Substitutions in a nanobody against a MerR family regulator

Our target is a MerR family transcriptional regulator from Oxalobacteraceae, or possibly one domain of it.

Target sequence: MNTDTTQWIILDDSSVCSAQHLIDVSGLSHAELERLIEAGTIVPVEQNAPPVTFSLRYVAIASTARRLRDDFELDVNGMVLALTLLRRIDEMEEQLAAARAQLGQITGTQA

Starting nanobody: QVQLVESGGGLVQPGRSLRLSCAASGYRLIDNFLAWYRQAPGKQRELVASIDFQHNVLYADSVKGRFTISRDNGKNTVYLQMNSLKPEDTAVYYCNVIHNDYWGQGTQVTVSS

Predicted starting complex, target first:
Amino acid sequence: MNTDTTQWIILDDSSVCSAQHLIDVSGLSHAELERLIEAGTIVPVEQNAPPVTFSLRYVAIASTARRLRDDFELDVNGMVLALTLLRRIDEMEEQLAAARAQLGQITGTQA
Amino acid sequence: QVQLVESGGGLVQPGRSLRLSCAASGYRLIDNFLAWYRQAPGKQRELVASIDFQHNVLYADSVKGRFTISRDNGKNTVYLQMNSLKPEDTAVYYCNVIHNDYWGQGTQVTVSS
């Protein structure tokens, strides 16, 4: 489904992975991954369609969680908080960029 | 409409270098959590490198020390510098904006003598 659009990679086996794959490549434990899934920090593609699969983007997220766990001696709740804050920061950066683009259009036309 | 465009791929000999670029239209990439993945024929797409808003980087073991992810805030672009290329690096390389799950179409890298 990667024909001419970048918005969505959907249901292509090459763009999803198993929970075991996330564990294997990230270094998180099975229990840690289950807690991140339960907390909604890592969300399966389709929760009610076995086998449960995840977007490959979560390889990077899970690996980051493991690094933060190790660097800051976090427990699972700390990892959930850290990943939630990272997502929020990314959202805020998007909002700031959009606001700056809007402002640049206004100021650019005022010359 | 958001589009991610990877570029900089090509055919190169082993031991050479390439620099891949990931640029967006309609979206500001600066300080996003971004990743490069690659997919060789018949294989699952695998993580190559990622960079977060704090500029912390992760690399796959197979590329550590040879590849460098970086960004240029002024150009709204993220790069993957690939040095000491090996035939095993042959793949289509994809850029991913992680939190929005945006993907590009990919750029082919072929390392062959």

The site is mostly helical. One stretch of the target, Leu56 to Arg67, mixes small and hydrophobic side chains with arginines, while another runs from Leu86 to the acidic Asp90, Glu93 and Glu94. Numbering is sequential along each chain and follows no antibody scheme. All structures and effects here come from computation, and none has been measured. Every substitution is in the nanobody, and each variant is compared with the working design, the best so far.

We begin with Ala35 to Met in CDR1 and Asn56 to Ile in CDR2, a pair predicted to weaken binding greatly. The original residues only graze the target's Ala60 and Arg67, respectively, and the variant cannot be placed reliably. Methionine may crowd the space near Ala60, but we cannot separate the substitutions.

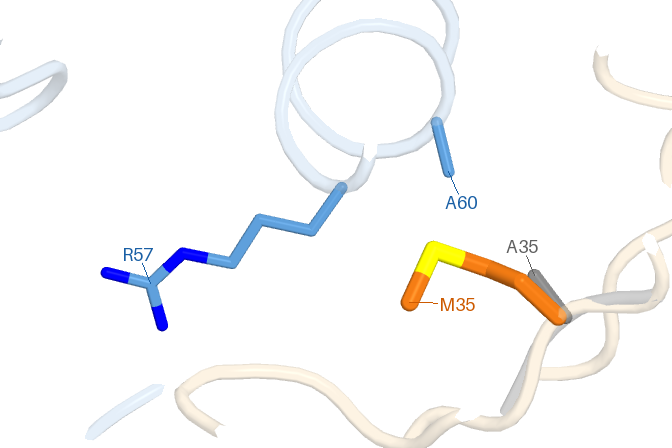
Ala35 to Met, overlaid on the earlier pose near target Arg57 and Ala60, with the old side chain gray, the new one orange and target residues blue. Dashes in these pictures mark polar contacts in a single prediction; some don't hold up in repeat predictions, and the text doesn't count them.

Tyr102 to Asn, in CDR3, is also predicted to weaken binding sharply. The tyrosine has no consistent contact with the target, so contacts do not explain why the modelled complex becomes uncertain. Perhaps the ring supports the loop's shape.

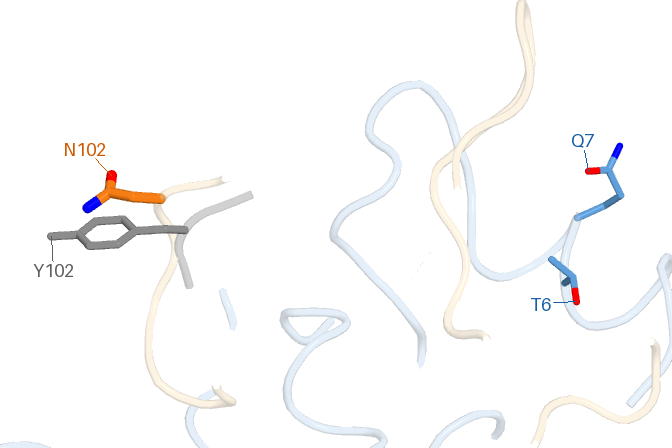
Tyr102 to Asn, with target Thr6 and Gln7.

With Asp31 to Arg in CDR1, predicted binding is much weaker. The aspartate lies against the target's Glu93, so reversing its charge might be expected to relieve repulsion. Yet no dependable binding arrangement emerges, and the contacts do not tell us why.

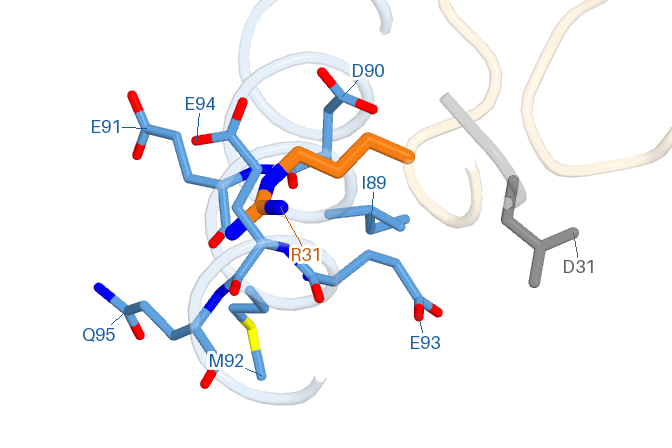
Asp31 to Arg, overlaid on the earlier pose near target Asp90, Glu93 and Glu94.

Next come Ser50 to Gly and Leu58 to Ile, both in CDR2, and together they are predicted to weaken binding severely. Ser50 brushes the target's Ala60, and Leu58 rests on its Ser63. The variant's placement is uncertain. Glycine's flexibility or isoleucine's branching near the backbone could disturb the strand.

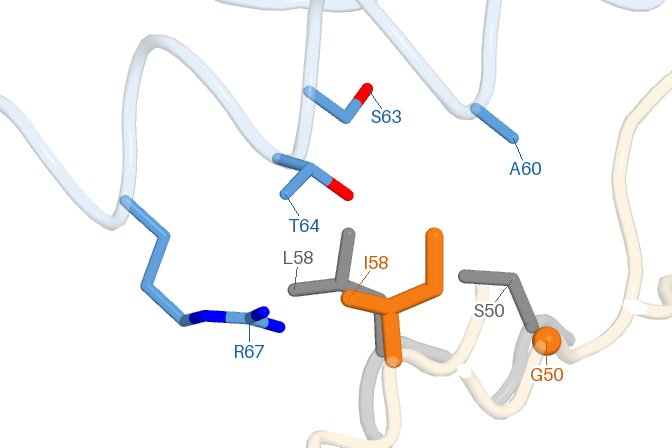
Ser50 to Gly and Leu58 to Ile, overlaid on the earlier pose with target Ala60, Ser63, Thr64 and Arg67.

Phe33 to Ser, in CDR1, is predicted to weaken binding. The ring covers the target's Ala60, Ile61 and Thr64, and with serine the nanobody finds no reliable position. A small polar side chain presumably leaves this largely nonpolar patch poorly filled.

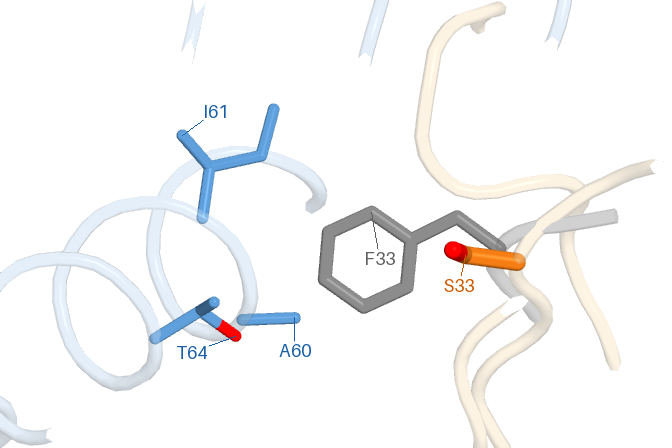
Phe33 to Ser, overlaid on the earlier pose against target Ala60, Ile61 and Thr64.

In CDR3, Ile98 to Pro with His99 to Trp is predicted to strengthen binding greatly. Both positions keep their backbone hydrogen bonds to the target's Arg57. Proline stays against the target's Ile61, though it touches less of Ala60. Histidine meets the target's Arg87 and Asp90, while tryptophan also reaches Ile61, Leu83 and Leu86. The larger ring plausibly fills a hydrophobic space between the helices, and proline may stiffen the loop, but neither is tested alone. This becomes the working design.

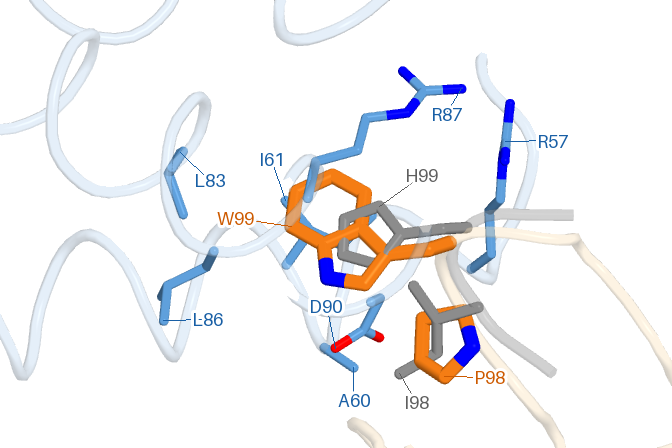
Ile98 to Pro and His99 to Trp, among target Arg57, Ile61, Leu83, Leu86, Arg87 and Asp90.

For Asn96 to Glu, at the base of CDR3, the prediction is far weaker binding. Glutamate makes fuller contact with the target's Arg57 than asparagine does, but forms no salt bridge. Elsewhere, the nanobody's Tyr102 gains a hydrogen bond to target Glu94, while its Tyr27 loses Glu94 and its Arg28 loses target Ala97. This suggests a costly shift of the loops.

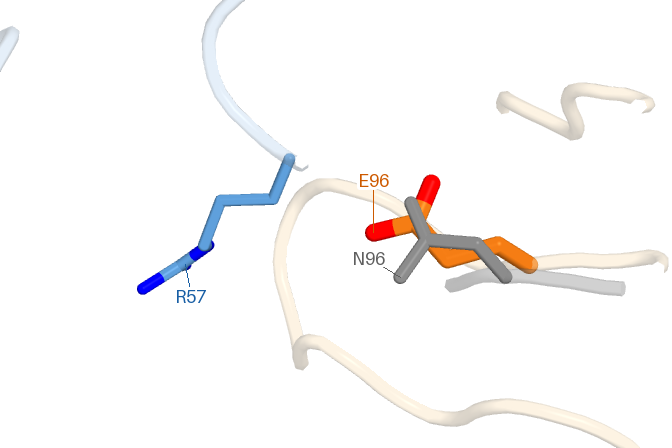
Asn96 to Glu, beside target Arg57.

Arg28 to Thr in CDR1, combined with Asp52 to Leu in CDR2, is predicted to strengthen binding. Threonine keeps only a light touch on the target's Ala97. Position 52 trades a salt bridge with target Arg67 for hydrophobic contact with Leu86, and the backbone of the nanobody's Val57 now hydrogen bonds to Arg67. Its Tyr27 loses a hydrogen bond to target Glu94, and its Phe53 leaves target Ile89. Burying leucine may outweigh these losses, although threonine could contribute. We carry both forward.

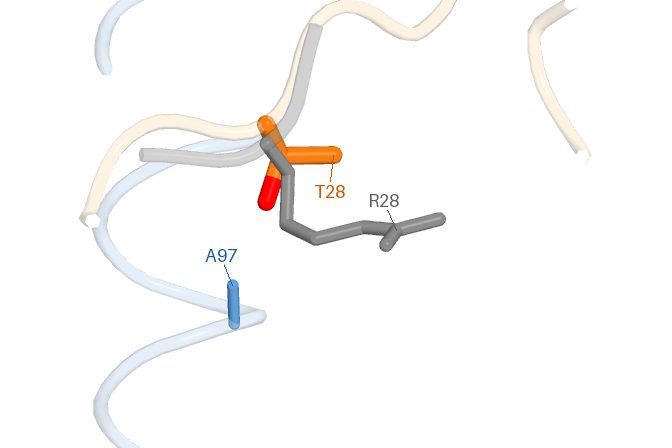
Arg28 to Thr, near target Ala97.

Pairing Asn32 to Phe in CDR1 with Trp99 to Gln in CDR3 is predicted to weaken binding drastically. Asn32 lightly touches the target's Asp90 and Glu93, while Trp99 spans Ile61, Leu83, Leu86, Arg87 and Asp90. The variant has no trustworthy pose. Losing the large ring could explain this, as could placing a nonpolar ring beside acids.

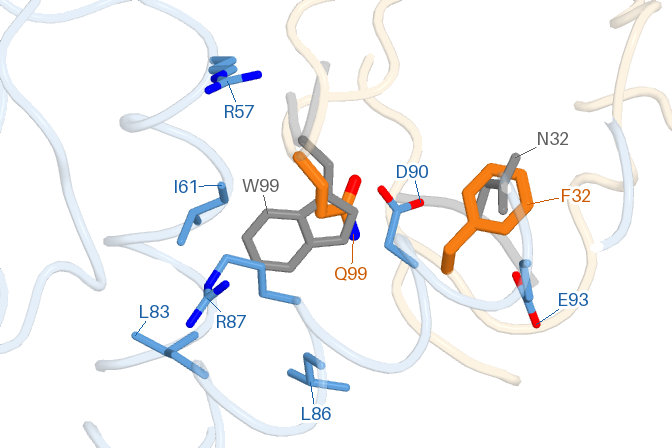
Asn32 to Phe and Trp99 to Gln, with target Ile61, Leu86, Arg87, Asp90 and Glu93.

Asn32 to Lys, on its own, is predicted to strengthen binding. Where asparagine only skims the target's Asp90 and Glu93, lysine forms salt bridges with both. Its length and charge appear to suit this acidic face, even though the nanobody's Tyr27 loses contacts with target Asp90 and Glu94, and its Trp99 leaves Leu83. Lys32 joins the working design.

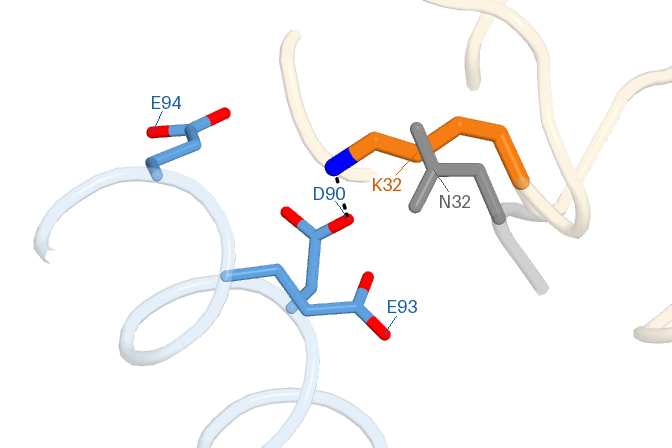
Asn32 to Lys, facing target Asp90, Glu93 and Glu94.

Asn56 to Ser together with Leu58 to Asp, in CDR2, leaves predicted binding about the same. Serine adds a hydrogen bond to the target's Arg67, and aspartate exchanges leucine's contact with Ser63 for salt bridges to Arg66 and Arg67. However, the nanobody's Val57 loses its backbone bond to Arg67, and its Asp31 approaches the like charge of target Glu93. Gains and losses may cancel, and the working design stands.

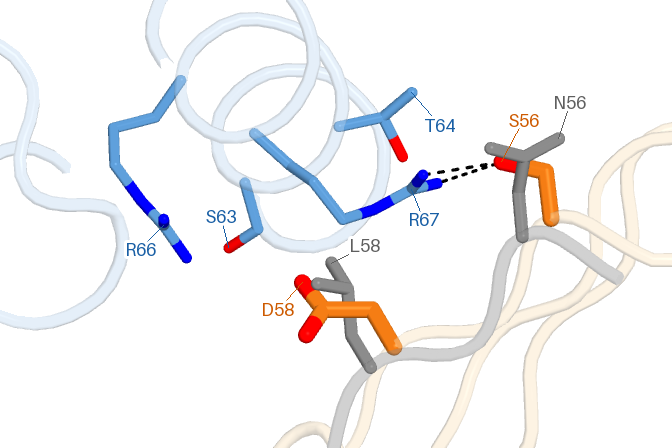
Asn56 to Ser and Leu58 to Asp, near target Ser63, Arg66 and Arg67.

A large loss of binding is predicted for Pro98 to Lys in CDR3. Proline nestles against the target's Ala60 and Ile61, with its backbone bonded to Arg57, whereas the lysine variant cannot be positioned with confidence. A spot that accepts isoleucine or proline probably has no place for a long, positive side chain.

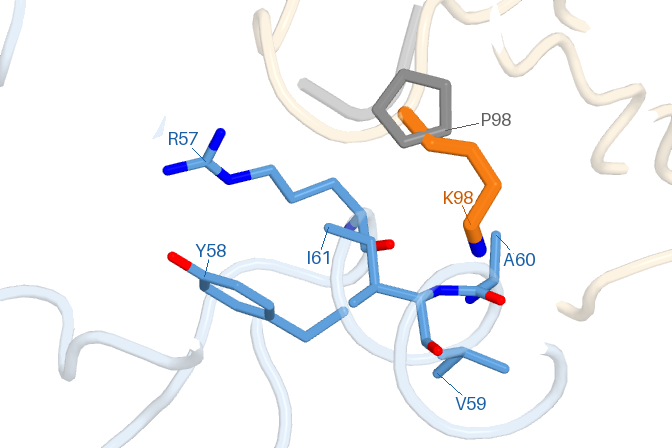
Pro98 to Lys, overlaid on the earlier pose by target Arg57, Ala60 and Ile61.

Taken alone, Asn56 to Ser makes no appreciable difference to predicted binding. Neither side chain holds a steady target contact. Other contacts shuffle, with the nanobody's Lys32 losing its salt bridge to target Asp90 and the backbone of its Phe33 bonding there instead. We keep asparagine.

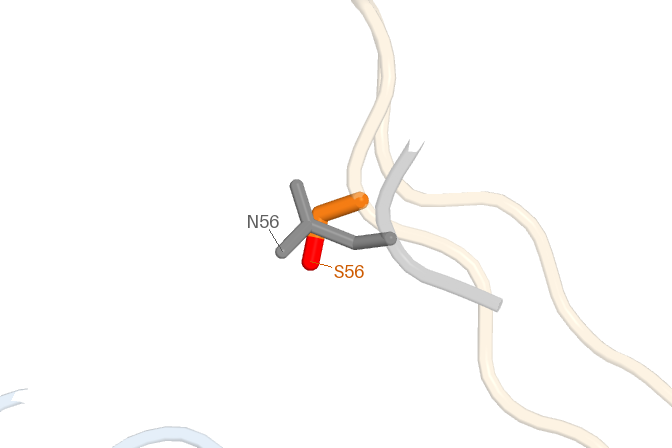
Asn56 to Ser, with no target residue close enough to be drawn.

Lys32 to Thr in CDR1 plus Asp101 to Glu in CDR3 is predicted to weaken binding substantially. Lys32 pairs with the target's Asp90 and Glu93, and Asp101 bonds to its Ser55 and Arg57. No convincing complex forms for the variant. Threonine removes a useful charge, and the longer glutamate may overshoot its partners, so either could be responsible.

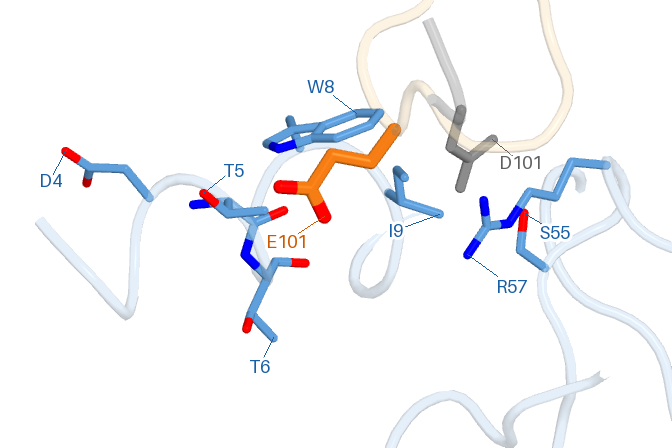
Asp101 to Glu, overlaid on the earlier pose near target Ser55 and Arg57.

Predicted binding is essentially unchanged by Tyr27 to Phe in CDR1. By now the tyrosine only grazes the target's Asp90 and Glu94, and phenylalanine makes no lasting contact. The hydroxyl seems dispensable here, but removing it earns no place in the working design.

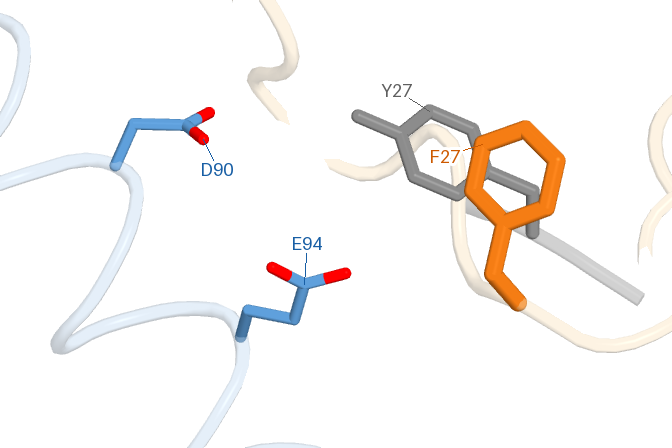
Tyr27 to Phe, near target Asp90 and Glu94.

Val57 to Trp, in CDR2, is predicted to leave binding much as it is. Tryptophan retains the backbone bond to the target's Arg67, hydrogen bonds to Thr64, and lies across Thr64, Arg67 and Leu68. Meanwhile the nanobody's Lys32 loses its bridge to target Asp90, and its Asp31 nears Glu93, which may offset the added surface. Valine stays.

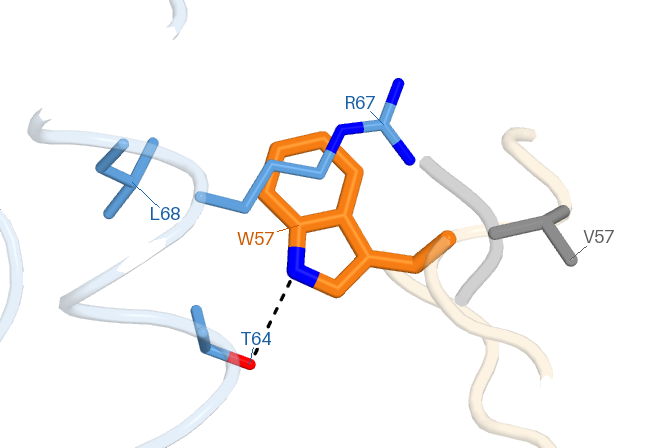
Val57 to Trp, against target Thr64, Arg67 and Leu68.

With Leu58 to Asp in CDR2 and Asn100 to Arg in CDR3, predicted binding again holds level. Aspartate gives up the target's Ser63, stays against Arg67 and forms a salt bridge with Arg66. Arginine swaps asparagine's hydrogen bond to target Glu94 for a salt bridge with Asp90, while still touching Glu94. These charge pairs may merely repay the contacts they replace and the cost of shedding water. Neither substitution is kept.

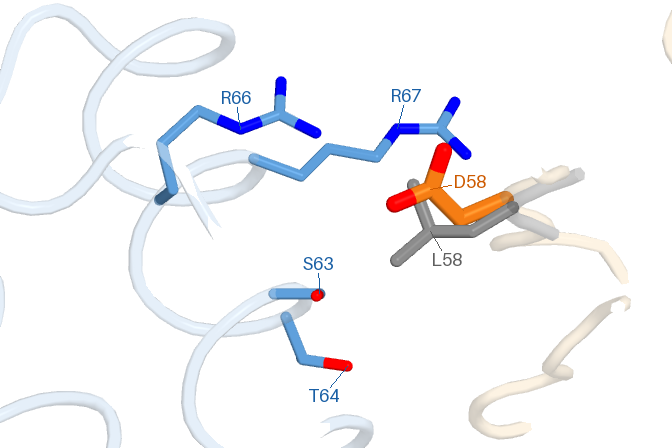
Leu58 to Asp, with target Ser63, Thr64, Arg66 and Arg67.

The best design overall therefore carries Arg28 to Thr, Asn32 to Lys, Asp52 to Leu, Ile98 to Pro and His99 to Trp. It is predicted to bind far more strongly than the starting nanobody, and its interface is modelled with confidence.

Final sequence: QVQLVESGGGLVQPGRSLRLSCAASGYTLIDKFLAWYRQAPGKQRELVASILFQHNVLYADSVKGRFTISRDNGKNTVYLQMNSLKPEDTAVYYCNVPWNDYWGQGTQVTVSS

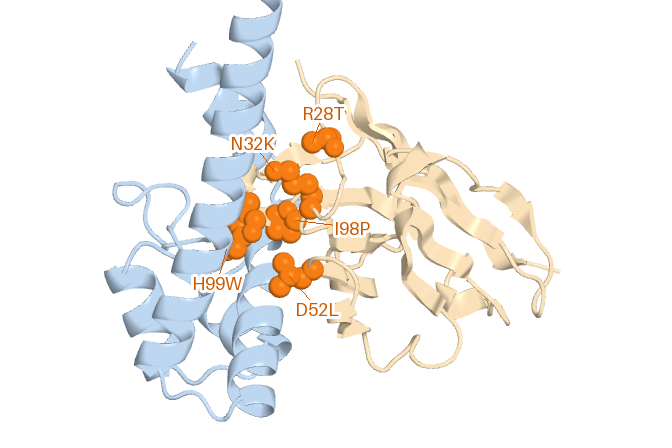
The final complex, with the target pale blue, the nanobody pale orange and side chains that differ from the start as orange spheres.

So what does this target want? The predictions favor a hydrophobic center, with the nanobody's Phe33 and compact Pro98 over target Ala60 and Ile61, a large aromatic at 99 reaching from Ile61 to Leu86 and Arg87, and Leu52 and Phe53 against Leu86. The support for Pro98, Trp99 and Leu52 comes from paired substitutions. The framework's Tyr37, Arg45, Leu47 and Trp103, never varied here, cover the target's Leu56, Val59 and Ala60.

Around that center, the predictions favor lysine at 32 facing target Asp90 and Glu93. They also favor retaining Asp101 beside target Ser55 and Arg57, along with the backbone bonds from positions 98 and 99 to Arg57. They argue against serine at 33, lysine at 98, glutamate at 96, arginine at 31 and asparagine at 102. Extra contacts around the target's Arg66 and Arg67 bring no predicted gain, so a nearby opposite charge or bare surface is not enough reason for a substitution.